Engineer: The target is a nucleotidyltransferase domain-containing protein from Thermococcus.

Target sequence: MPVIPRDELLGILREVKGKLKELLGDDLVEVILFGSYARGEAREGSDVDVLVITRRRLTPEEDWELGELMTDLVLKYGVVVSLVVYPKREEPKDPFFLTAMEEGIKV

Starting nanobody, numbered sequentially along its chain: EVQLVESGGGLVQPGRSLTLSCAASGFTVGNYDVGWYRQAPGKQRELVAAIDDEGIYYADSVKGRFTISRDNAKNSIYLQMNSLRPEDTALYYCAALDKIGPRYNFYWGQGTQVTVSS

Backbone model:
């Protein structure tokens, strides 16, 4: 997978956010691009790292719907998304989450 | 390298049966949520059957006719399709969902065609 220009990628991710809003409604808090694409270090073959912050854990049905969304991105755009879903916490302490928030780009 | 390879599709008459198989490699099917999707021409892909930690799910359109199973010794996933109808005509994909840890990892195969026609 060739490197996707940031403007094109953010356009795709806004479509993703729209679909997540349809699925989750007010339980969707934020969608954040992180990782190599957010740092400007993406190379050929880099996954697109996306953090999805929610107000609650997803149901099993919603989990499969996310799988369909990621499959659709590959079929439509050739984009492989590495999706991370985090329920919002008052005091997040997970180093992975904190790093993603520090470097991430709000969608 | 994770791979899912479907087989067993074909052309069958209405009322007949088919068994779809999905051979998995690079992971153990017993540790993942597994499922079968289908996509008919011009239609959106739909989840047909799944096994997860809540149990087994079937779409209403296939309940009583289709059975999903997995065989951990063969690292394989199956879909038994009985009493096939023309509306079951679709490209069938097997899929696996890994929810261990913070990342969702989805894996899917290339699909196998099922055509139900007189």

Analyst: All structures and effects on binding here are computed predictions, with none measured by experiment.

Engineer: What happens with G35E in the binder's CDR1 and Y104I in its CDR3?

Analyst: The variant ranks worse than the starting design. Neither has a reliable placement on the target, so contacts cannot explain the difference.

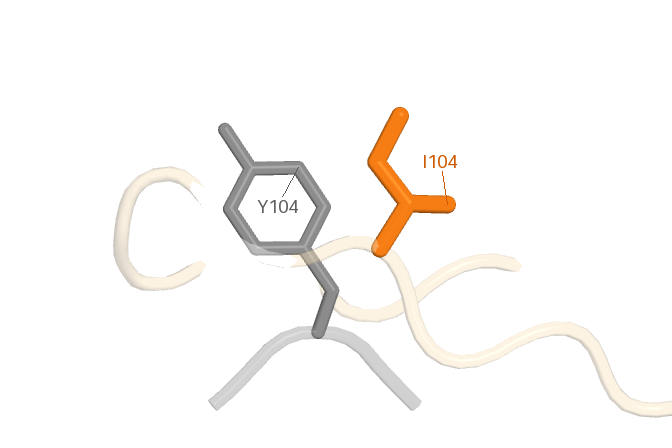
Y104I, with the old binder laid onto the new pose, the old side chain gray and the new one orange; target residues, blue in close-ups, are too distant to be drawn here. Here and below, any dashes link polar atoms that lie close in one sampled model; the text counts only contacts that most of the models share.

Engineer: What about P102V in CDR3?

Analyst: It ranks lower than the start. Valine removes proline's constraint on the backbone, but the binding pose remains uncertain, and so does the cause.

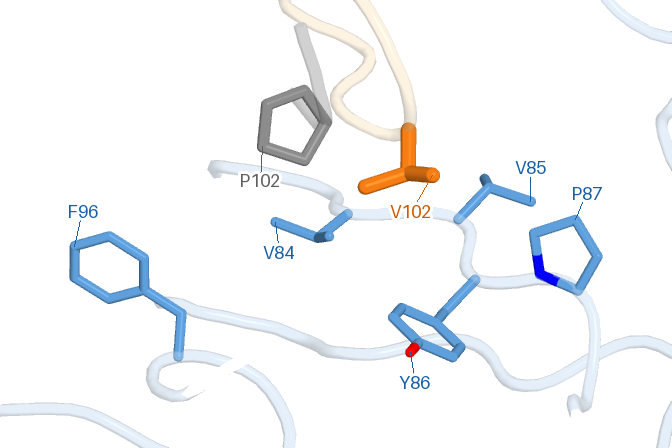
P102V beside target V84, V85, Y86, P87 and F96.

Engineer: And G35L together with Y104H?

Analyst: That is also a predicted loss against the start. CDR1 gains a hydrophobic side chain and CDR3 gets a smaller aromatic ring, but there is no dependable pose in which to interpret either.

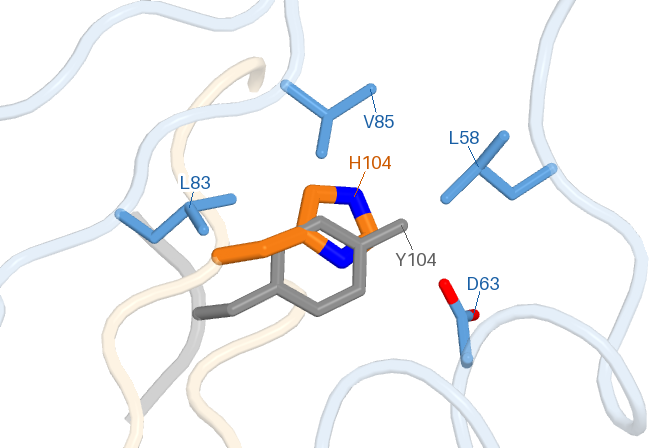
Y104H with target L58, D63, L83 and V85.

Engineer: How does E54I in CDR2 do alongside F106N in CDR3?

Analyst: The pair is predicted to bind worse, so the start remains the best design so far. One substitution removes a charge and the other an aromatic ring, and with the pose unresolved, neither can be singled out.

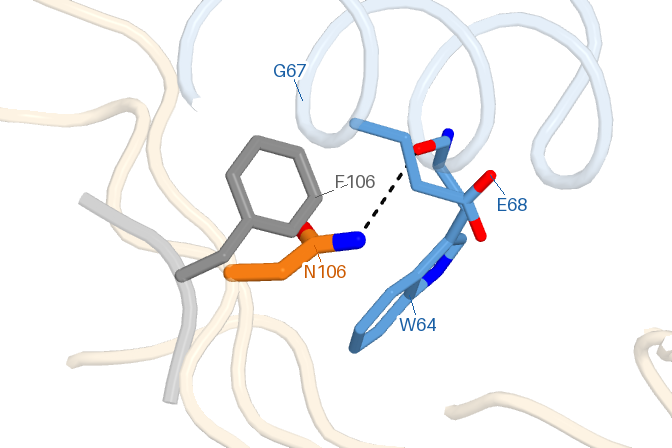
F106N near target W64, G67 and E68, with the old binder laid onto the new pose.

Engineer: What does Y104R do?

Analyst: It ranks better and becomes the best design so far. The tyrosine version has no reliable pose, whereas this one does. Binder R104 forms a salt bridge with D63 on a target helix and rests against V85 on a target strand, while its backbone hydrogen-bonds to that of target L83. Arginine's long, positively charged side chain probably lets one residue link the helix and the strand.

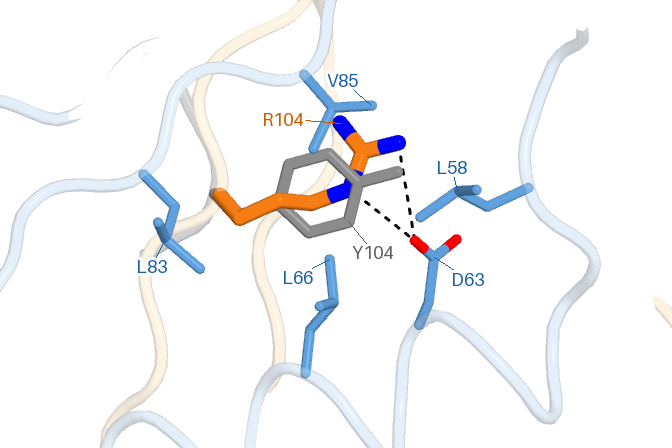
Y104R among target L58, D63, L66, L83 and V85.

Engineer: With R104 carried forward, what about L97F in CDR3?

Analyst: It ranks far worse. Binder L97 lies against target D63, and with phenylalanine the nanobody no longer has a well-defined position. The larger, rigid ring may fit poorly against the helix.

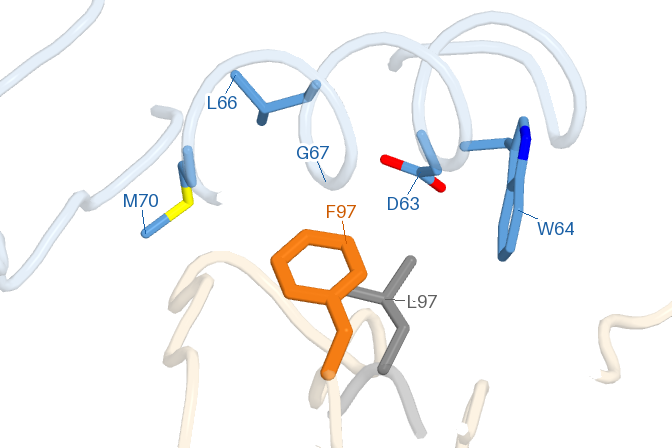
L97F facing target D63, W64, L66, G67 and M70.

Engineer: How does R104K compare with the best design so far?

Analyst: Predicted affinity decreases sharply. The pose in which arginine meets target D63, L83 and V85 becomes uncertain, although lysine is also positive. Charge alone therefore seems insufficient. Arginine's longer reach and flat guanidinium group, with its extra hydrogen-bond donors, may be what matters.

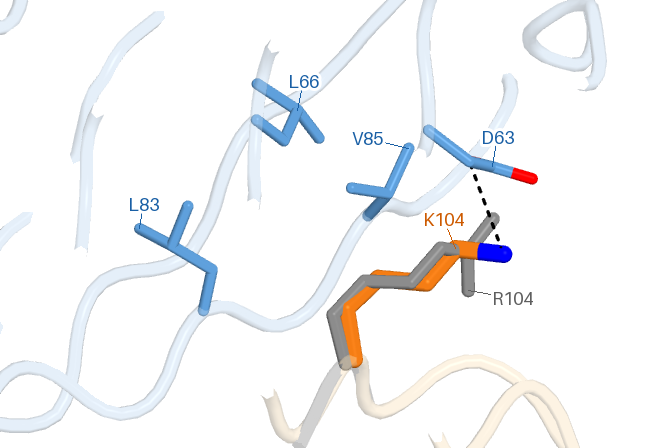
R104K with target D63, L66, L83 and V85.

Engineer: And R104I?

Analyst: That is a large predicted loss, with no trustworthy pose. Isoleucine could in principle pack against target V85, but it is short, branched and uncharged, so it cannot replace the salt bridge to target D63.

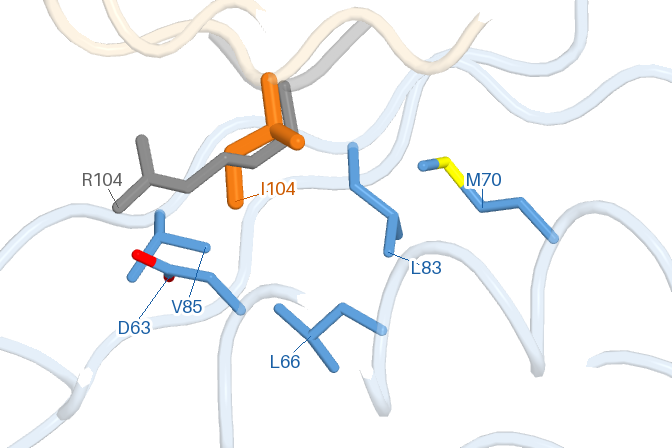
R104I near target D63, L66, M70, L83 and V85.

Engineer: What does E54I do as a single substitution?

Analyst: It ranks lower than the best design so far. Binder E54 touches target P60, and with isoleucine the placement becomes unreliable. A hydrophobic residue might seem a natural neighbor for proline, but branching close to the backbone may be awkward in this loop.

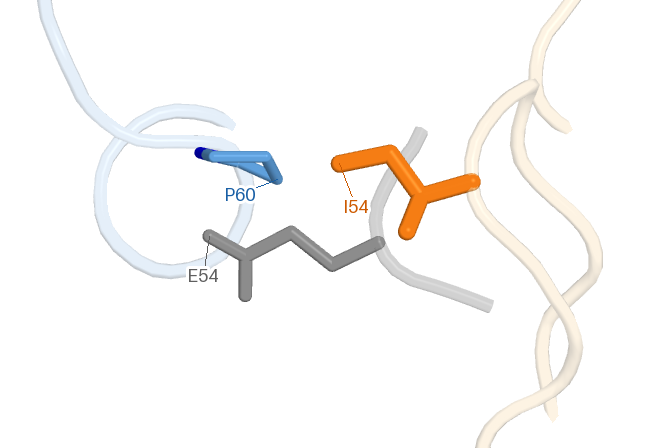
E54I next to target P60.

Engineer: What about D52F in CDR2 combined with R104N?

Analyst: This variant is predicted to bind far worse. Beforehand, binder D52 sits against target P60 and R104 pairs with target D63; afterwards, no pose is dependable. Losing arginine could be enough, judging from the other substitutions at 104, so the effect of D52F itself is unknown.

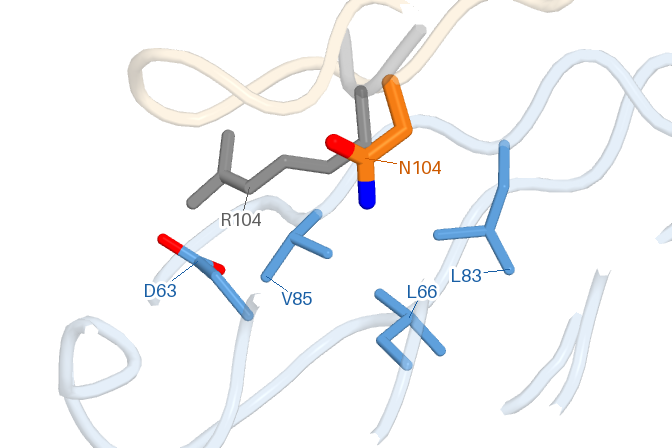
R104N alongside target D63, L66, L83 and V85.

Engineer: How does Y32V in CDR1 fare?

Analyst: It ranks higher and joins Y104R in the best design so far. Neither tyrosine nor valine makes a consistent target contact here. Elsewhere, binder R104 now packs against target D63 in addition to forming the salt bridge. The smaller residue may let the loops settle differently, but the contacts give no direct explanation.

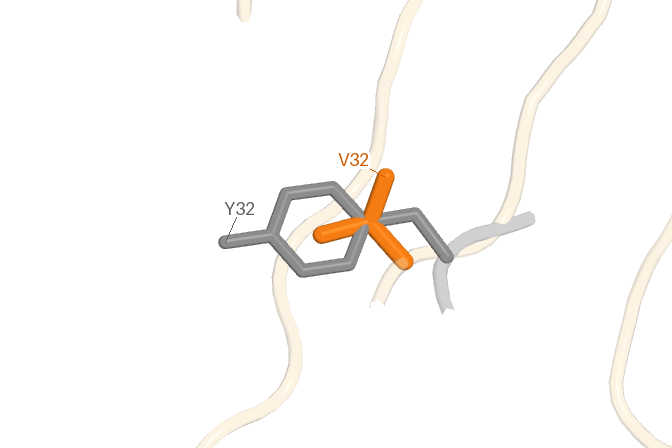
Y32V, with no target residue close enough to be drawn.

Engineer: What does L97F do now that V32 is present?

Analyst: It ranks far lower. Leucine contacts target D63 and W64 in this design, and phenylalanine leaves the pose unsettled. Trimming binder position 32 apparently does not make the ring any easier to accommodate.

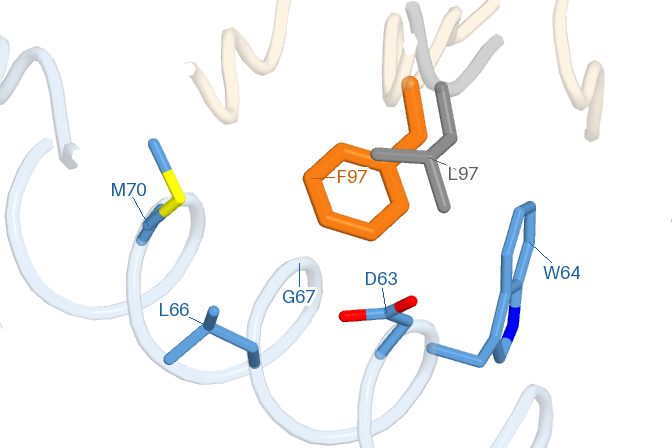
L97F beside target D63, W64, L66, G67 and M70.

Engineer: And R103S in CDR3?

Analyst: Predicted affinity decreases greatly. Binder R103 hydrogen-bonds to target S82 and leans on target V84, while the serine variant cannot be placed with confidence. Serine is probably too short to keep those contacts along the strand.

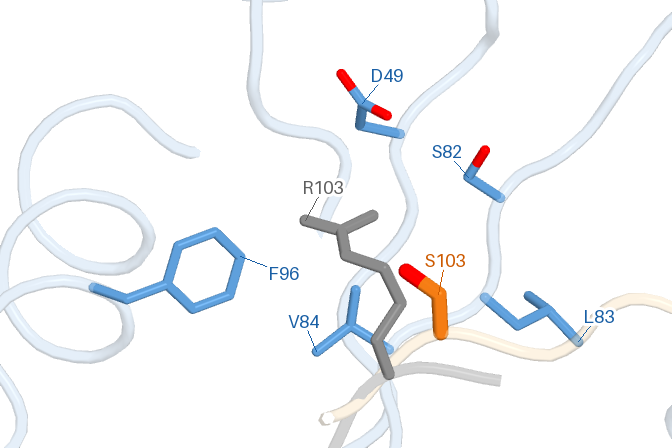
R103S with target D49, S82, L83, V84 and F96.

Engineer: What about D33N in CDR1 with D53S in CDR2?

Analyst: Together they rank worse. Binder residue 33 touches target W64 as either aspartate or asparagine, and residue 53 has no persistent contact in either form. The pair removes two negative charges, but these unchanged contacts do not explain the loss.

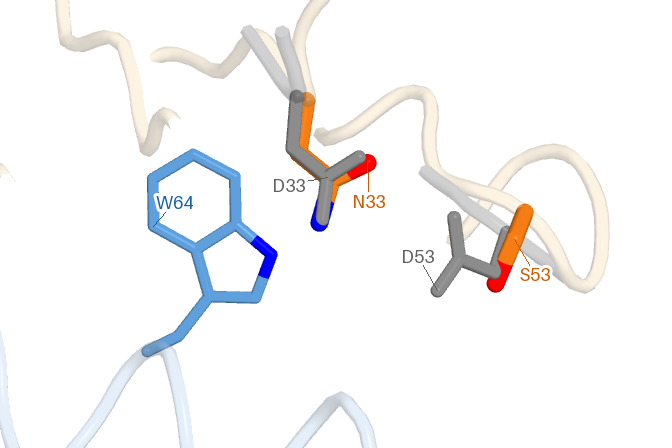
D33N and D53S, shown with target W64.

Engineer: How does F106L in CDR3 compare?

Analyst: It is predicted to bind far worse. Binder F106 covers target L66, G67 and M70, and with leucine the pose is no longer reliable. Glycine has no side chain, so target G67 plausibly leaves a shallow patch on the helix that a flat ring fills better than leucine does.

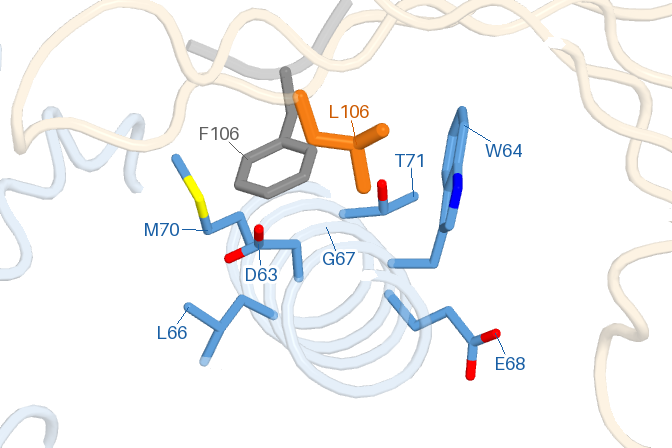
F106L laid onto the earlier design's pose, near target residues including W64, L66, G67, M70 and T71.

Engineer: What happens with P102F and N105S, both in CDR3?

Analyst: They give a predicted gain, and both are carried forward. Binder P102 touches target V84 and makes a backbone hydrogen bond with target V85. F102 keeps that bond and trades the V84 contact for a broader patch of target V85, Y86, P87 and F96, whose nonpolar surfaces suit an aromatic ring. Binder residue 105 has no steady contact before or after. That points toward F102, but neither substitution appears alone, so the credit belongs to the pair. The earlier P102V involves a smaller side chain and a binder lacking R104, which limits the comparison.

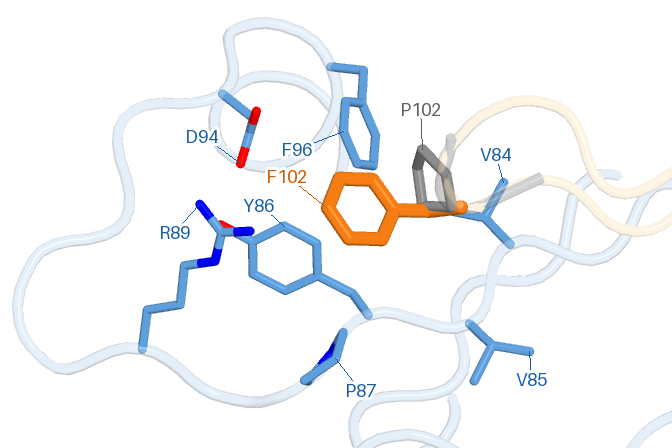
P102F among target V84, V85, Y86, P87, R89, D94 and F96.

Engineer: On that design, what does E54G do?

Analyst: Predicted affinity increases, making this the best design so far. Glutamate rests against target P60, whereas glycine only grazes it, so added contact here is not the explanation. Glycine may relieve crowding or let CDR2 turn more easily. Removing the charge seems insufficient by itself, since E54I also does that and ranks lower, though in an earlier design.

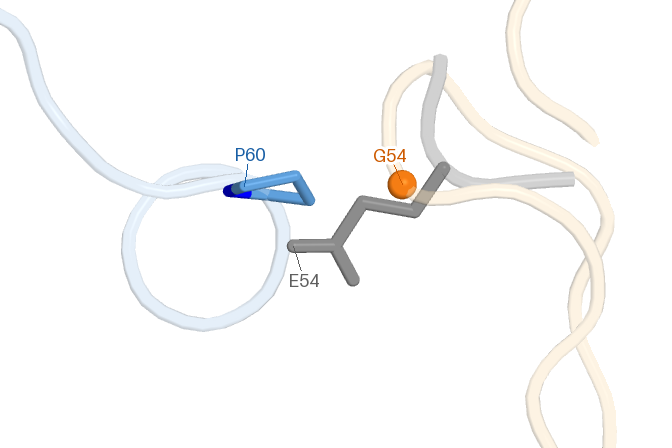
E54G beside target P60.

Engineer: And L97F with F102, S105 and G54 in place?

Analyst: It ranks far worse, so leucine stays. This time the pose is well defined, and F97 touches target D63 and W64 just as leucine does. The losses lie elsewhere: binder F102 loses contact with target F96, and binder framework residue W108 with target V74. The extra bulk may shift the nanobody enough to loosen other parts of the interface.

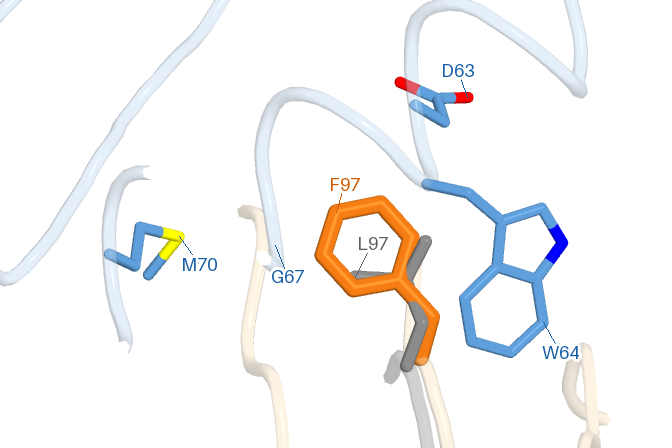
L97F against target D63, W64, G67 and M70.

Engineer: Which design is best overall?

Analyst: The one carrying Y32V, E54G, P102F, Y104R and N105S. It ranks far better than the start, and its interface is predicted with confidence.

Final sequence: EVQLVESGGGLVQPGRSLTLSCAASGFTVGNVDVGWYRQAPGKQRELVAAIDDGGIYYADSVKGRFTISRDNAKNSIYLQMNSLRPEDTALYYCAALDKIGFRRSFYWGQGTQVTVSS

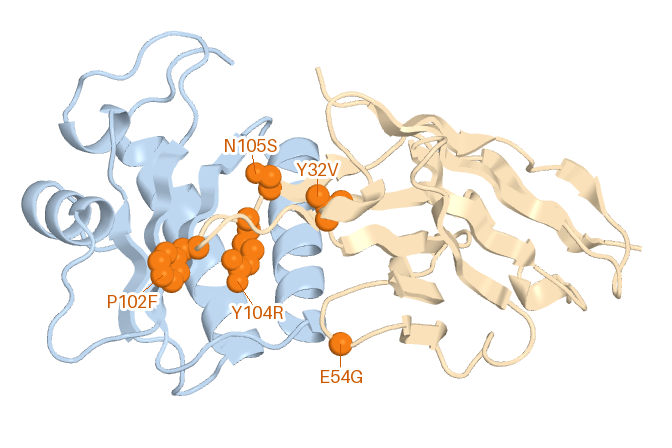
The whole final complex, with the target pale blue, the binder pale orange and the side chains that differ from the start as orange spheres.

Engineer: What does this target want from a binder?

Analyst: The predictions favor a CDR3 that holds a target strand and helix together. Arginine at binder position 104 is central, pairing with target D63 while its backbone bonds to target L83. Binder K99 adds another salt bridge to D63. Along the strand, they favor arginine at 103 to reach target S82 and, with S105 alongside, phenylalanine at 102 to cover target V85, Y86, P87 and F96. Against the helix, they favor leucine at 97 and phenylalanine at 106, whose ring lies on target W64, G67 and T71 in the final model.

Target W64 is also surrounded by binder D33, Y37, L47, A50, D52 and L97. Farther along, framework Y37 hydrogen-bonds to target E68, framework R45 pairs with target D72, and framework W108 covers target T71 and V74. No variant changes those framework residues, so their preferences remain open. Away from the main contacts, the smaller V32 and G54 are favored in the binder.

The predictions argue against replacing R104, even with lysine, shortening R103 to serine, exchanging F106 for leucine or putting isoleucine at 54. They also consistently disfavor phenylalanine at 97, where a larger side chain can keep its own contacts and still cost the binder others.